The target is the Fe-S cluster assembly protein HesB: MLTLTENASTIVKTLVDQTEVGDDAGLRFSQEDPSAGALTVTTAEQPVPGDAVVESDGAKVFLDETAAVALGDQVLDANVDQSGAVQFSIIPSAAPTA

The starting antibody Fv, numbered sequentially along each chain: VH: QVQLQQSGAELVKPGASVKLSCKASGYTGPTKLLYWVKQRPGQGLEWIGEINVETDKTNFNEKFKSKATLTVDKSSSTAYMQLSSLTSEDSAVYYCTRGAFLLYWGQGTLVTVSA VL: DIQMTQSPASLSVSVGETVTITCRASENIKRHLAWYQQKQGKSPQLLVYAASSLMDGVPSRFSGSGSGTQYSLKINSLQSEDFGSYYCQHLYSRPLTFGGGTKLEIK

The predicted pose of the binder on its target:
């Protein structure tokens, strides 16, 4: 299951709070074209039926089936670049344990 | 390039109303909220409230709920704040801001309330 | 409402000194905290987001730290362009209140 860095949790919660209302809102990752290799990121008022849901310090992330497989047990990080865009990055799990 | 262009300075009499504007250009980020902030001369920053530029939903600091009205004209990408029943306490610079962690700020609009 | 207590309210310091500005929140804000710099006659500019992340282009002599209710902005080896006012703000819940500000003046 995907995990979030402390920074990513803060940024996701801030983004969602600035675009959606309600306790169910989150950031949704999806991959409409698995061959493209790129994930689509949107804000969502609630998960789509069948989404995997990840919660971290009040931040909610929804993953469609393809995104859940693609991200696996990796770690989501985030930052704000100089243009003001939020950038998401995936880092390998440092020490995964069974 | 994101720009928040605010309307020019206002000199108004007590009891009147004023409508300030904030025209946004170049913003392509995911956040939908535009915020308003008050700064009295030589003083700190106060969060007034926010408007969702897509849904028109607002939230206010309770202190300003009866003072400020927030609207947006989507066709011109312009947000407005109307301040009513002006008193000398309303003399301040008013900023509009947008972006995650209030990244983008307008240049501010000075409102002076004078008899 | 979450109150932000910022200290000191003002400092008179020389170029080259190290300055620490603090903000205390009345409740745990879980690192939902930003720091802004405002030079005289200008709009505030974001320096630090998420308590410790520097915006690109902010000199590395600035650093943010803290968690829970206690947060700090540190400026190492102060430069002449660093004079102005500094504000913290929490973004944890509405209203998104600011600290009272710190005026940093040249000695």
């Amino acid at each position: 299951m995907l995990t979030l860095t402390e920074n990513a949790s803060t940024i996701v919660k801030t983004l969602v709070d600035q675009t959606e209302v309600g306790d169910d809102a989150g950031l949704r990752f999806s991959q409409e074209d698995p061959s493209a290799g790129a994930l689509t990121v949107t804000t969502a008022e609630q998960p789509v039926p069948g989404d995997a849901v990840v919660e971290s310090d009040g931040a909610k992330v929804f993953l469609d089936e393809t995104a859940a497989v693609a991200l696996g047990d990796q770690v989501l990080d985030a930052n704000v670049d100089q243009s003001g865009a939020v950038q998401f990055s995936i880092i390998p799990s440092a020490a995964p344990t069974a | 390039q994101v720009q928040l262009q605010q309307s020019g300075a206002e000199l108004v009499k007590p009891g009147a109303s004023v409508k300030l504007s904030c025209k946004a250009s170049g913003y392509t980020g995911p956040t939908k909220l535009l915020y308003w902030v008050k700064q009295r001369p030589g003083q700190g920053l106060e969060w007034i409230g926010e408007i969702n530029v897509e849904t028109d939903k607002t939230n206010f600091n309770e202190k300003f709920k009866s003072k400020a009205t927030l609207t947006v004209d989507k066709s011109s990408s312009t947000a407005y704040m109307q301040l009513s029943s002006l008193t000398s306490e309303d003399s301040a610079v008013y900023y509009c801001t947008r972006g995650a962690f209030l990244l983008y700020w307008g240049q501010g609009t000075l409102v002076t309330v004078s008899a | 409402d979450i109150q932000m207590t910022q200290s000191p309210a003002s400092l008179s310091v020389s170029v080259g000194e190290t300055v620490t500005i603090t903000c205390r929140a009345s409740e745990n804000i879980k690192r939902h905290l930003a720091w802004y710099q405002q030079k005289q006659g200008k709009s505030p500019q974001l320096l630090v987001y998420a308590a410790s992340s520097l915006m690109d282009g902010v000199p590395s002599r600035f650093s943010g730290s803290g968690s829970g209710t206690q947060y700090s902005l540190k400026i190492n080896s102060l430069q002449s362009e660093d004079f102005g006012s500094y504000y913290c703000q929490h973004l944890y819940s509405r209203p998104l209140t600011f600290g009272g500000g710190t005026k940093l003046e040249i000695k």

All structures and outcomes here come from computational prediction, and none was measured in an assay.

The first candidate, heavy L33N in CDR-H1, was predicted to be a neutral change for binding. Leucine had packed against target Q18 and shared a backbone hydrogen bond with it. Asparagine kept the packing without the bond, so the leucine side chain seemed replaceable. The starting sequence remained the working design.

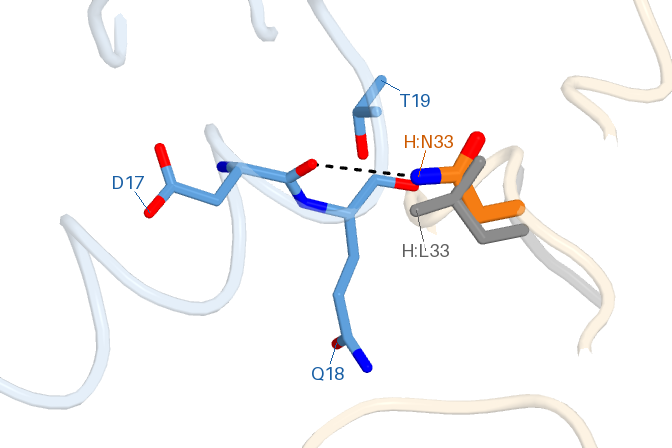
Heavy L33N beside target D17, Q18 and T19, with the old side chain gray, the new one orange and target residues blue. Here and below, any dashes link polar atoms that lie close in one sampled model; the text goes by what most predictions agree on, which may be fewer bonds.

Set against the working design, the heavy P30M variant was a stronger predicted binder. In CDR-H1, proline had rested on target L15, whereas methionine brushed L15, T19, L27 and V41. Its longer, flexible side chain may have suited this largely nonpolar patch, although the contacts were light and heavy E50 now lay near the like-charged target E20. The substitution was carried forward.

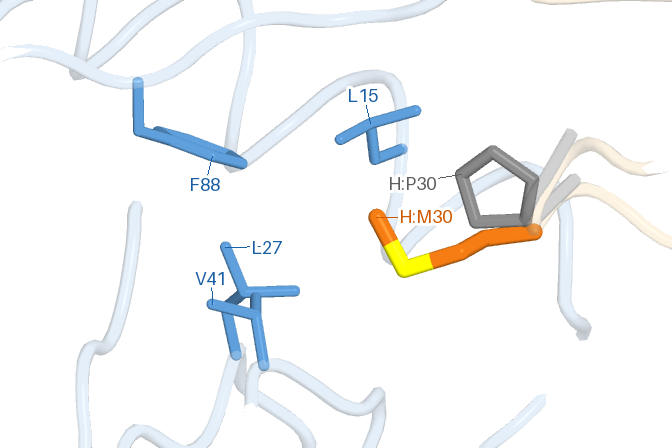
Heavy P30M with target L15, L27, V41 and F88.

A candidate combining heavy L33N with light H32F was predicted to engage the target less strongly than the working design did. Heavy N33 lacked leucine's backbone bond to target Q18 and its contact with E20. In CDR-L1, phenylalanine lay against target T10 and K13 as histidine had. A nonpolar ring may suit those polar neighbors less well, but neither substitution could be blamed alone, and both were dropped.

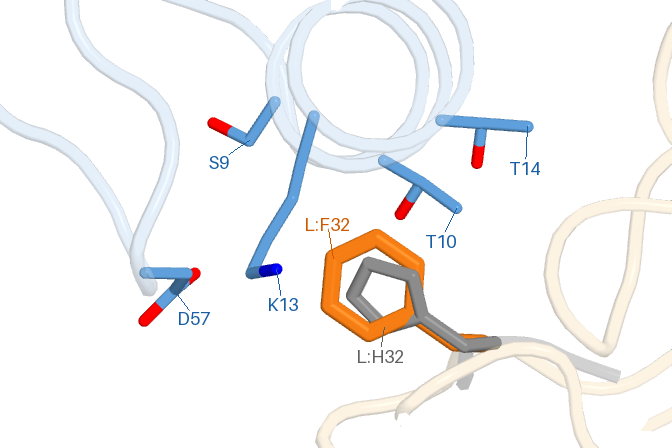
Light H32F with target T10, K13 and T14.

When heavy F101I was modeled, the complex was greatly destabilized. The CDR-H3 phenylalanine had packed against I11 and T14 on the target helix, and with isoleucine the antibody could not be placed reliably. A shorter, branched side chain probably could not replace the broad ring. F101 was retained.

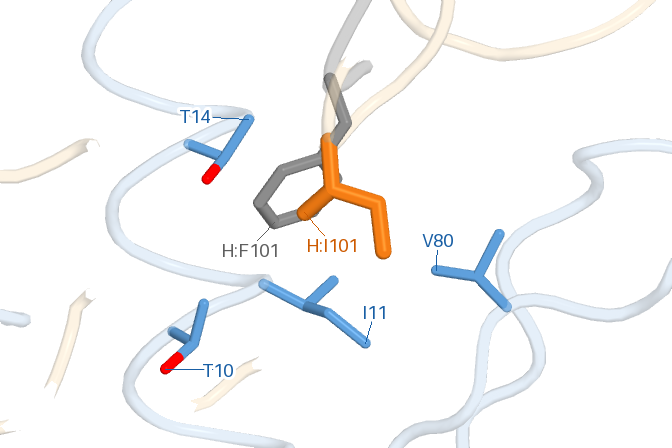
Heavy F101I with target T10, I11, T14 and V80.

The next candidate carried heavy T31I, L33N and A100L, and was predicted to bind more strongly than the working design. Heavy I31 added target L15 to the Q18 contact that threonine had made. Heavy N33 kept the backbone pairing with Q18 and also bonded to that residue's backbone through its amide. In CDR-H3, alanine had only grazed target Q18 and V86, while leucine packed against T14, L15 and V80.

Backbone hydrogen bonds also appeared from heavy M30 to target T19 and from heavy F101 to target Q18. Greater nonpolar burial beside a richer polar network plausibly explained the gain, and all three substitutions entered the working design.

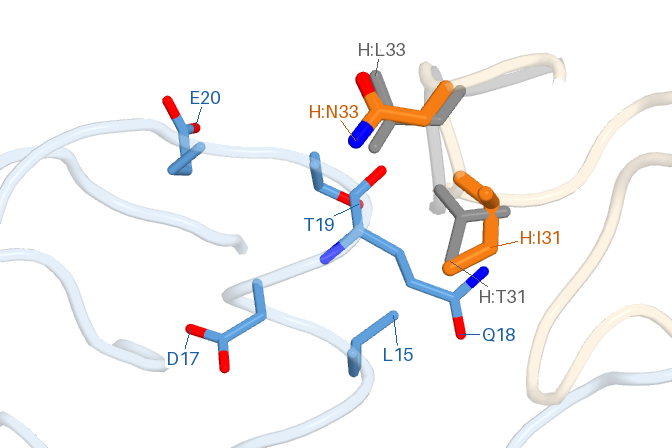
Heavy L33N and T31I with target L15, Q18, T19 and E20.

Together, heavy G99D and L103G in CDR-H3 were predicted to reduce affinity sharply. G99 had hydrogen-bonded to target Q18 through its backbone, and L103 had skimmed the target's Q82–G84 turn. The candidate had no dependable bound arrangement. Aspartate may have crowded a tight site, or the new glycine may have loosened the loop. Neither was kept.

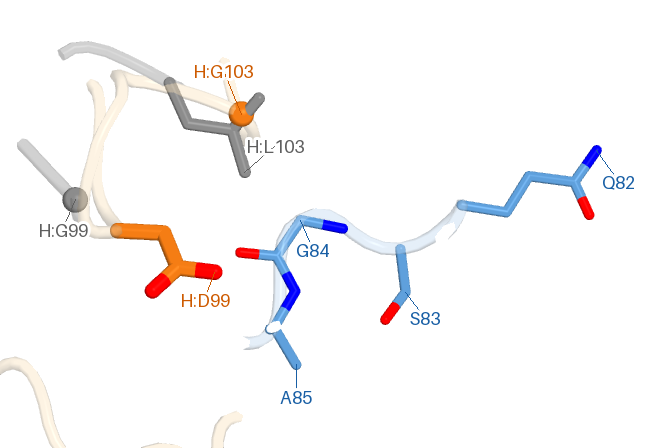
Heavy G99D and L103G with target Q82, S83 and G84.

Introduced into the working design, the reversions heavy I31T and N33L were a predicted setback. Threonine gave up the packing on target L15. Leucine touched target Q18 and E20 but lacked asparagine's hydrogen bonds, and the bonds from heavy M30 and N52 to target T19 also disappeared. Because heavy L100 was still present, the comparison supported I31 and N33 as a pair, and both stayed.

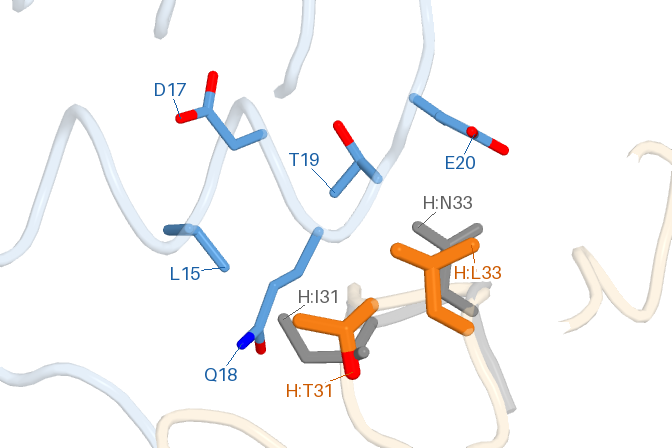
Heavy N33L and I31T with target L15, Q18, T19 and E20.

The heavy Y104D variant, set against the working design, was a far weaker predicted binder. The CDR-H3 tyrosine had hydrogen-bonded to the backbone of target S83, while the shorter, charged aspartate made no lasting contact. Heavy M30 and I31 lost contacts too, suggesting that tyrosine helped seat the wider interface. It was retained.

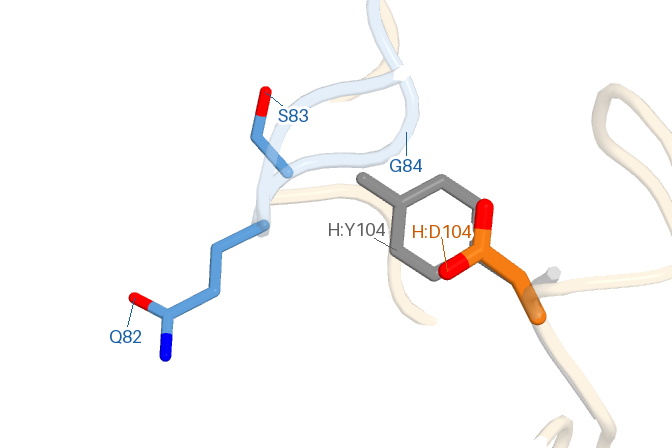
Heavy Y104D with target Q82, S83 and G84.

With heavy M30N, I31Y and F101L, the antibody was expected to engage the target much less strongly. Methionine had packed on target L15, T42 and T43 and bonded to T19, but asparagine only grazed T19. Tyrosine kept isoleucine's contact with target L15 and lost that with Q18. Leucine met target V80 in place of phenylalanine's packing on T14 and backbone bond to Q18. The hold on the helix end appeared to loosen, though the cost could not be divided among the substitutions. All were discarded.

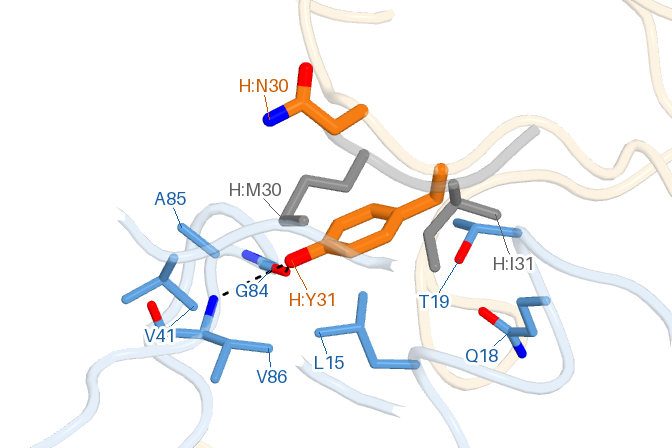
Heavy I31Y and M30N with target L15, Q18, T19 and V41.

When heavy L102F and light S53M were modeled together, the complex was stabilized. In CDR-H3, phenylalanine only brushed target Q18, as leucine had. In CDR-L2, methionine exchanged serine's hydrogen bond to target N7 for packing against it, and heavy F101 regained contact with target I11. An exposed hydrogen bond competes with water, so packing may have been worth more here, although neither substitution was tested alone. Both joined the working design.

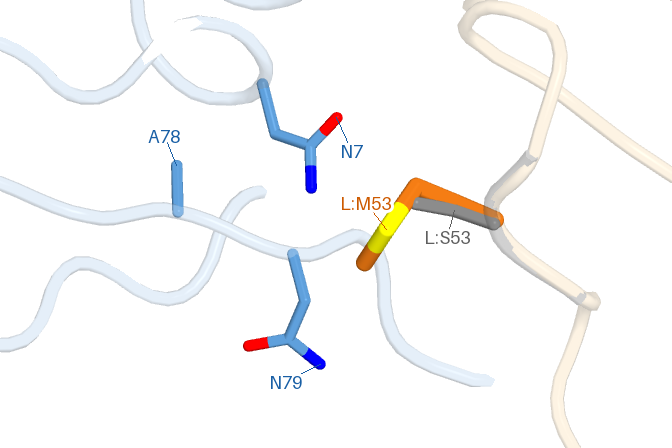
Light S53M with target N7, A78 and N79.

The candidate bearing heavy L103V and Y104F was computed to bind more weakly than the working design. Valine packed on target G84, which leucine had only skimmed. Phenylalanine rested on target S83 but had no hydroxyl to bond with its backbone, and heavy L100 and F101 lost target V80 and I11, respectively. As with Y104D, the result fitted a need for tyrosine's reach and hydroxyl, though valine may have contributed. The pair was dropped.

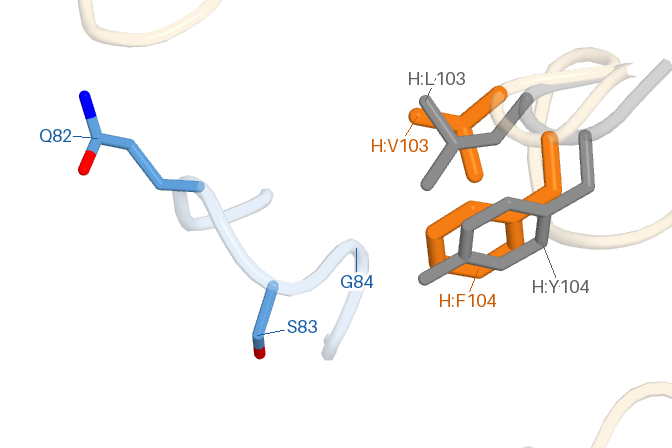
Heavy Y104F and L103V with target Q82, S83 and G84.

Heavy L100W with light R94H was a strongly affinity-reducing change in the prediction. Heavy L100 had fitted among target T14, L15 and V80, and light R94 in CDR-L3 had bonded to the backbone of target D17. No reliable complex emerged. Tryptophan may have overfilled the space between helix and strand, and histidine may have lacked arginine's reach. Neither was adopted.

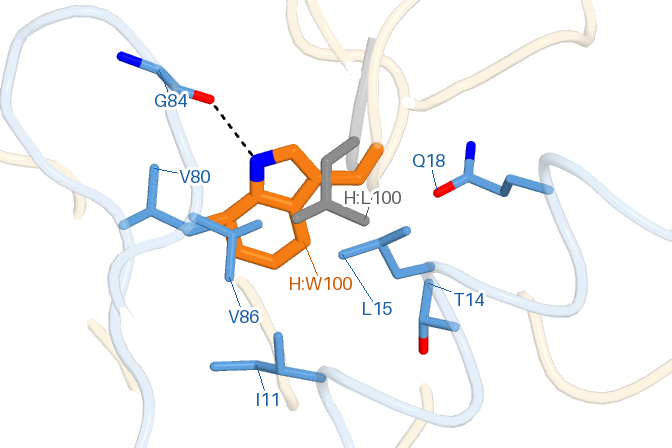
Heavy L100W with target T14, L15, Q18 and V80.

Introduced alone, the framework substitution light Y49W was a large predicted setback. Tryptophan still packed against target I11, N79 and V80, but lost tyrosine's hydrogen bond to the V80 backbone. Heavy L100 and F101 also lost their contacts with target V80 and I11. The bulkier ring probably disturbed this shared patch while failing to replace the hydroxyl, so Y49 stayed.

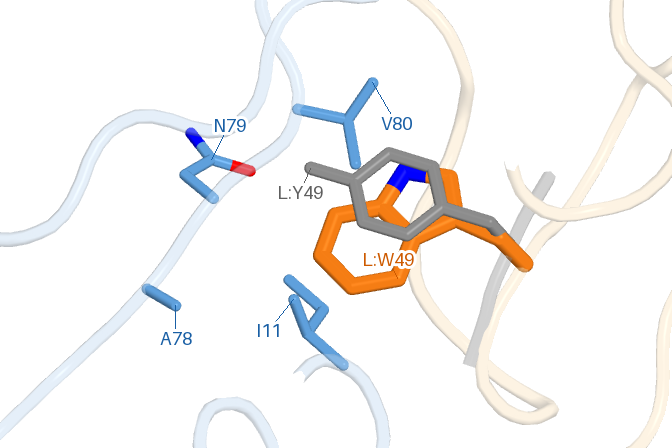
Light Y49W with target I11, A78, N79 and V80.

Compared with the working design, the heavy Y35D variant was a roughly equivalent predicted binder. The CDR-H1 tyrosine had packed against target Q18 and hydrogen-bonded to it, whereas aspartate held no consistent contact. A new bond from heavy N33 to the backbone of target D17 may have compensated. The working design was unchanged.

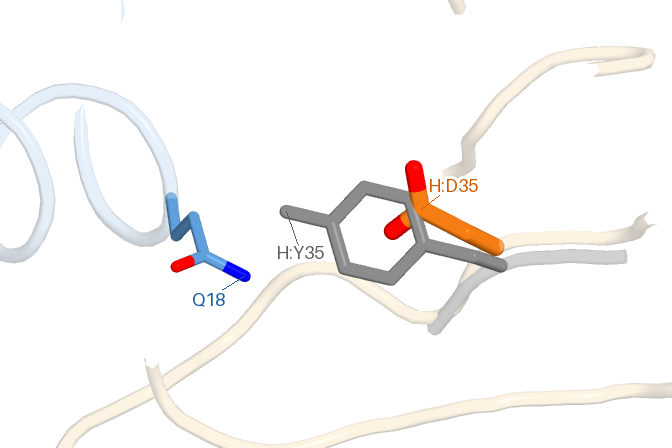
Heavy Y35D with target Q18.

The light Y92E variant was predicted to engage the target about as strongly as the working design did. In CDR-L3, tyrosine had grazed target K13 and D17, and glutamate grazed only D17. The position seemed too peripheral for the added charge to matter, and the substitution was not carried forward.

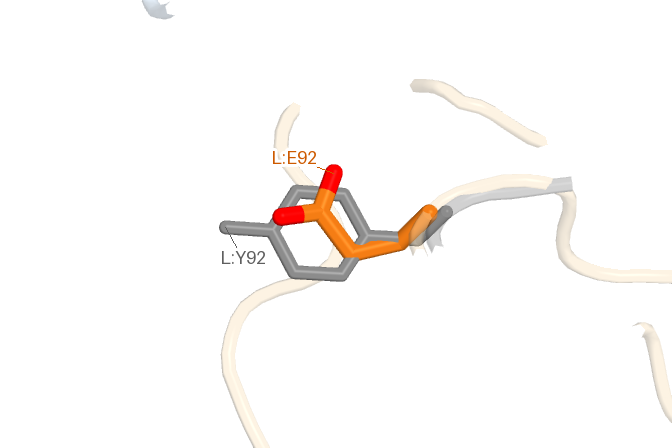
Light Y92E, with no target residue close enough to be drawn.

When heavy Y35R, heavy N52S and light H32L were modeled, the complex was severely destabilized. The original residues had, respectively, bonded to target Q18, bonded from CDR-H2 to the backbone of target T19, and packed on target T10 and K13. The candidate yielded no trustworthy placement, so its contacts could not identify a cause. The tolerance of Y35D suggested that more was involved than the loss of tyrosine. None was kept.

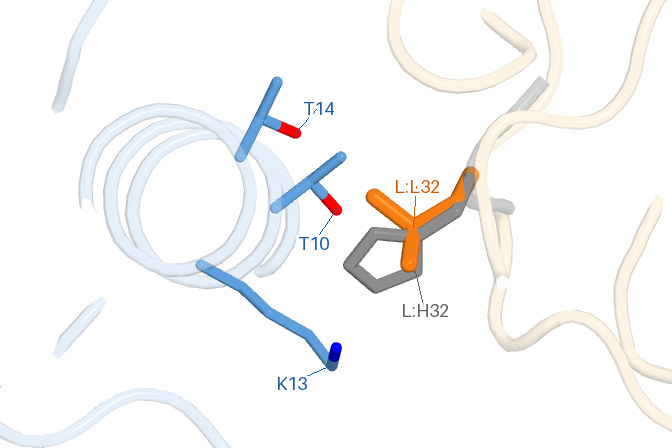
Light H32L with target T10, K13 and T14.

The best design overall carried heavy P30M, T31I, L33N, A100L and L102F with light S53M. It had a confidently modeled interface and was predicted to bind far better than the start.

Its sequence was: VH: QVQLQQSGAELVKPGASVKLSCKASGYTGMIKNLYWVKQRPGQGLEWIGEINVETDKTNFNEKFKSKATLTVDKSSSTAYMQLSSLTSEDSAVYYCTRGLFFLYWGQGTLVTVSA VL: DIQMTQSPASLSVSVGETVTITCRASENIKRHLAWYQQKQGKSPQLLVYAASMLMDGVPSRFSGSGSGTQYSLKINSLQSEDFGSYYCQHLYSRPLTFGGGTKLEIK

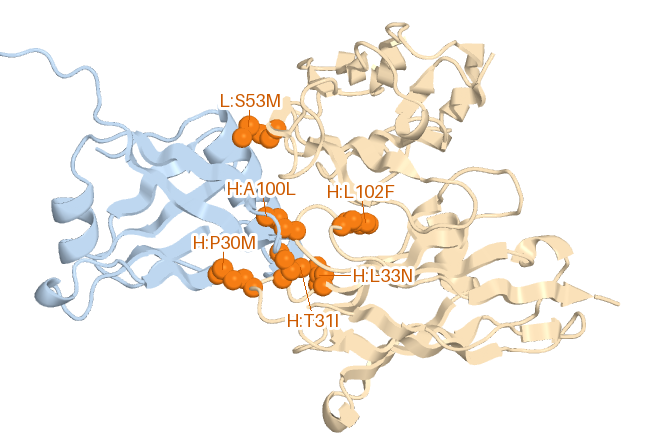
The final complex, with the target pale blue, the antibody pale orange and side chains that differ from the start shown as orange spheres.

For HesB, the predictions favored nonpolar packing along the helix and neighboring strand, held in place by hydrogen bonds. Heavy M30, I31 and L100 supplied medium-sized hydrophobic side chains around target L15, and heavy F101 laid an aromatic ring on target I11 and T14. At the helix end, target Q18 and T19 were met by heavy-chain backbone groups and the amides of heavy N33 and N52. Tyrosines were preferred at light 49 and heavy 104, where they reached the backbone of target V80 and S83. Light M53 and heavy F102 were favored as a pair, while heavy 35 and light 92 each tolerated an acidic residue.

The predictions argued against aliphatic replacements for heavy F101 and against exchanging either anchoring tyrosine. With less certainty, because they were tested only in combinations, they also disfavored charge at heavy 99, a bulky ring at heavy 100 and nonpolar residues at light 32.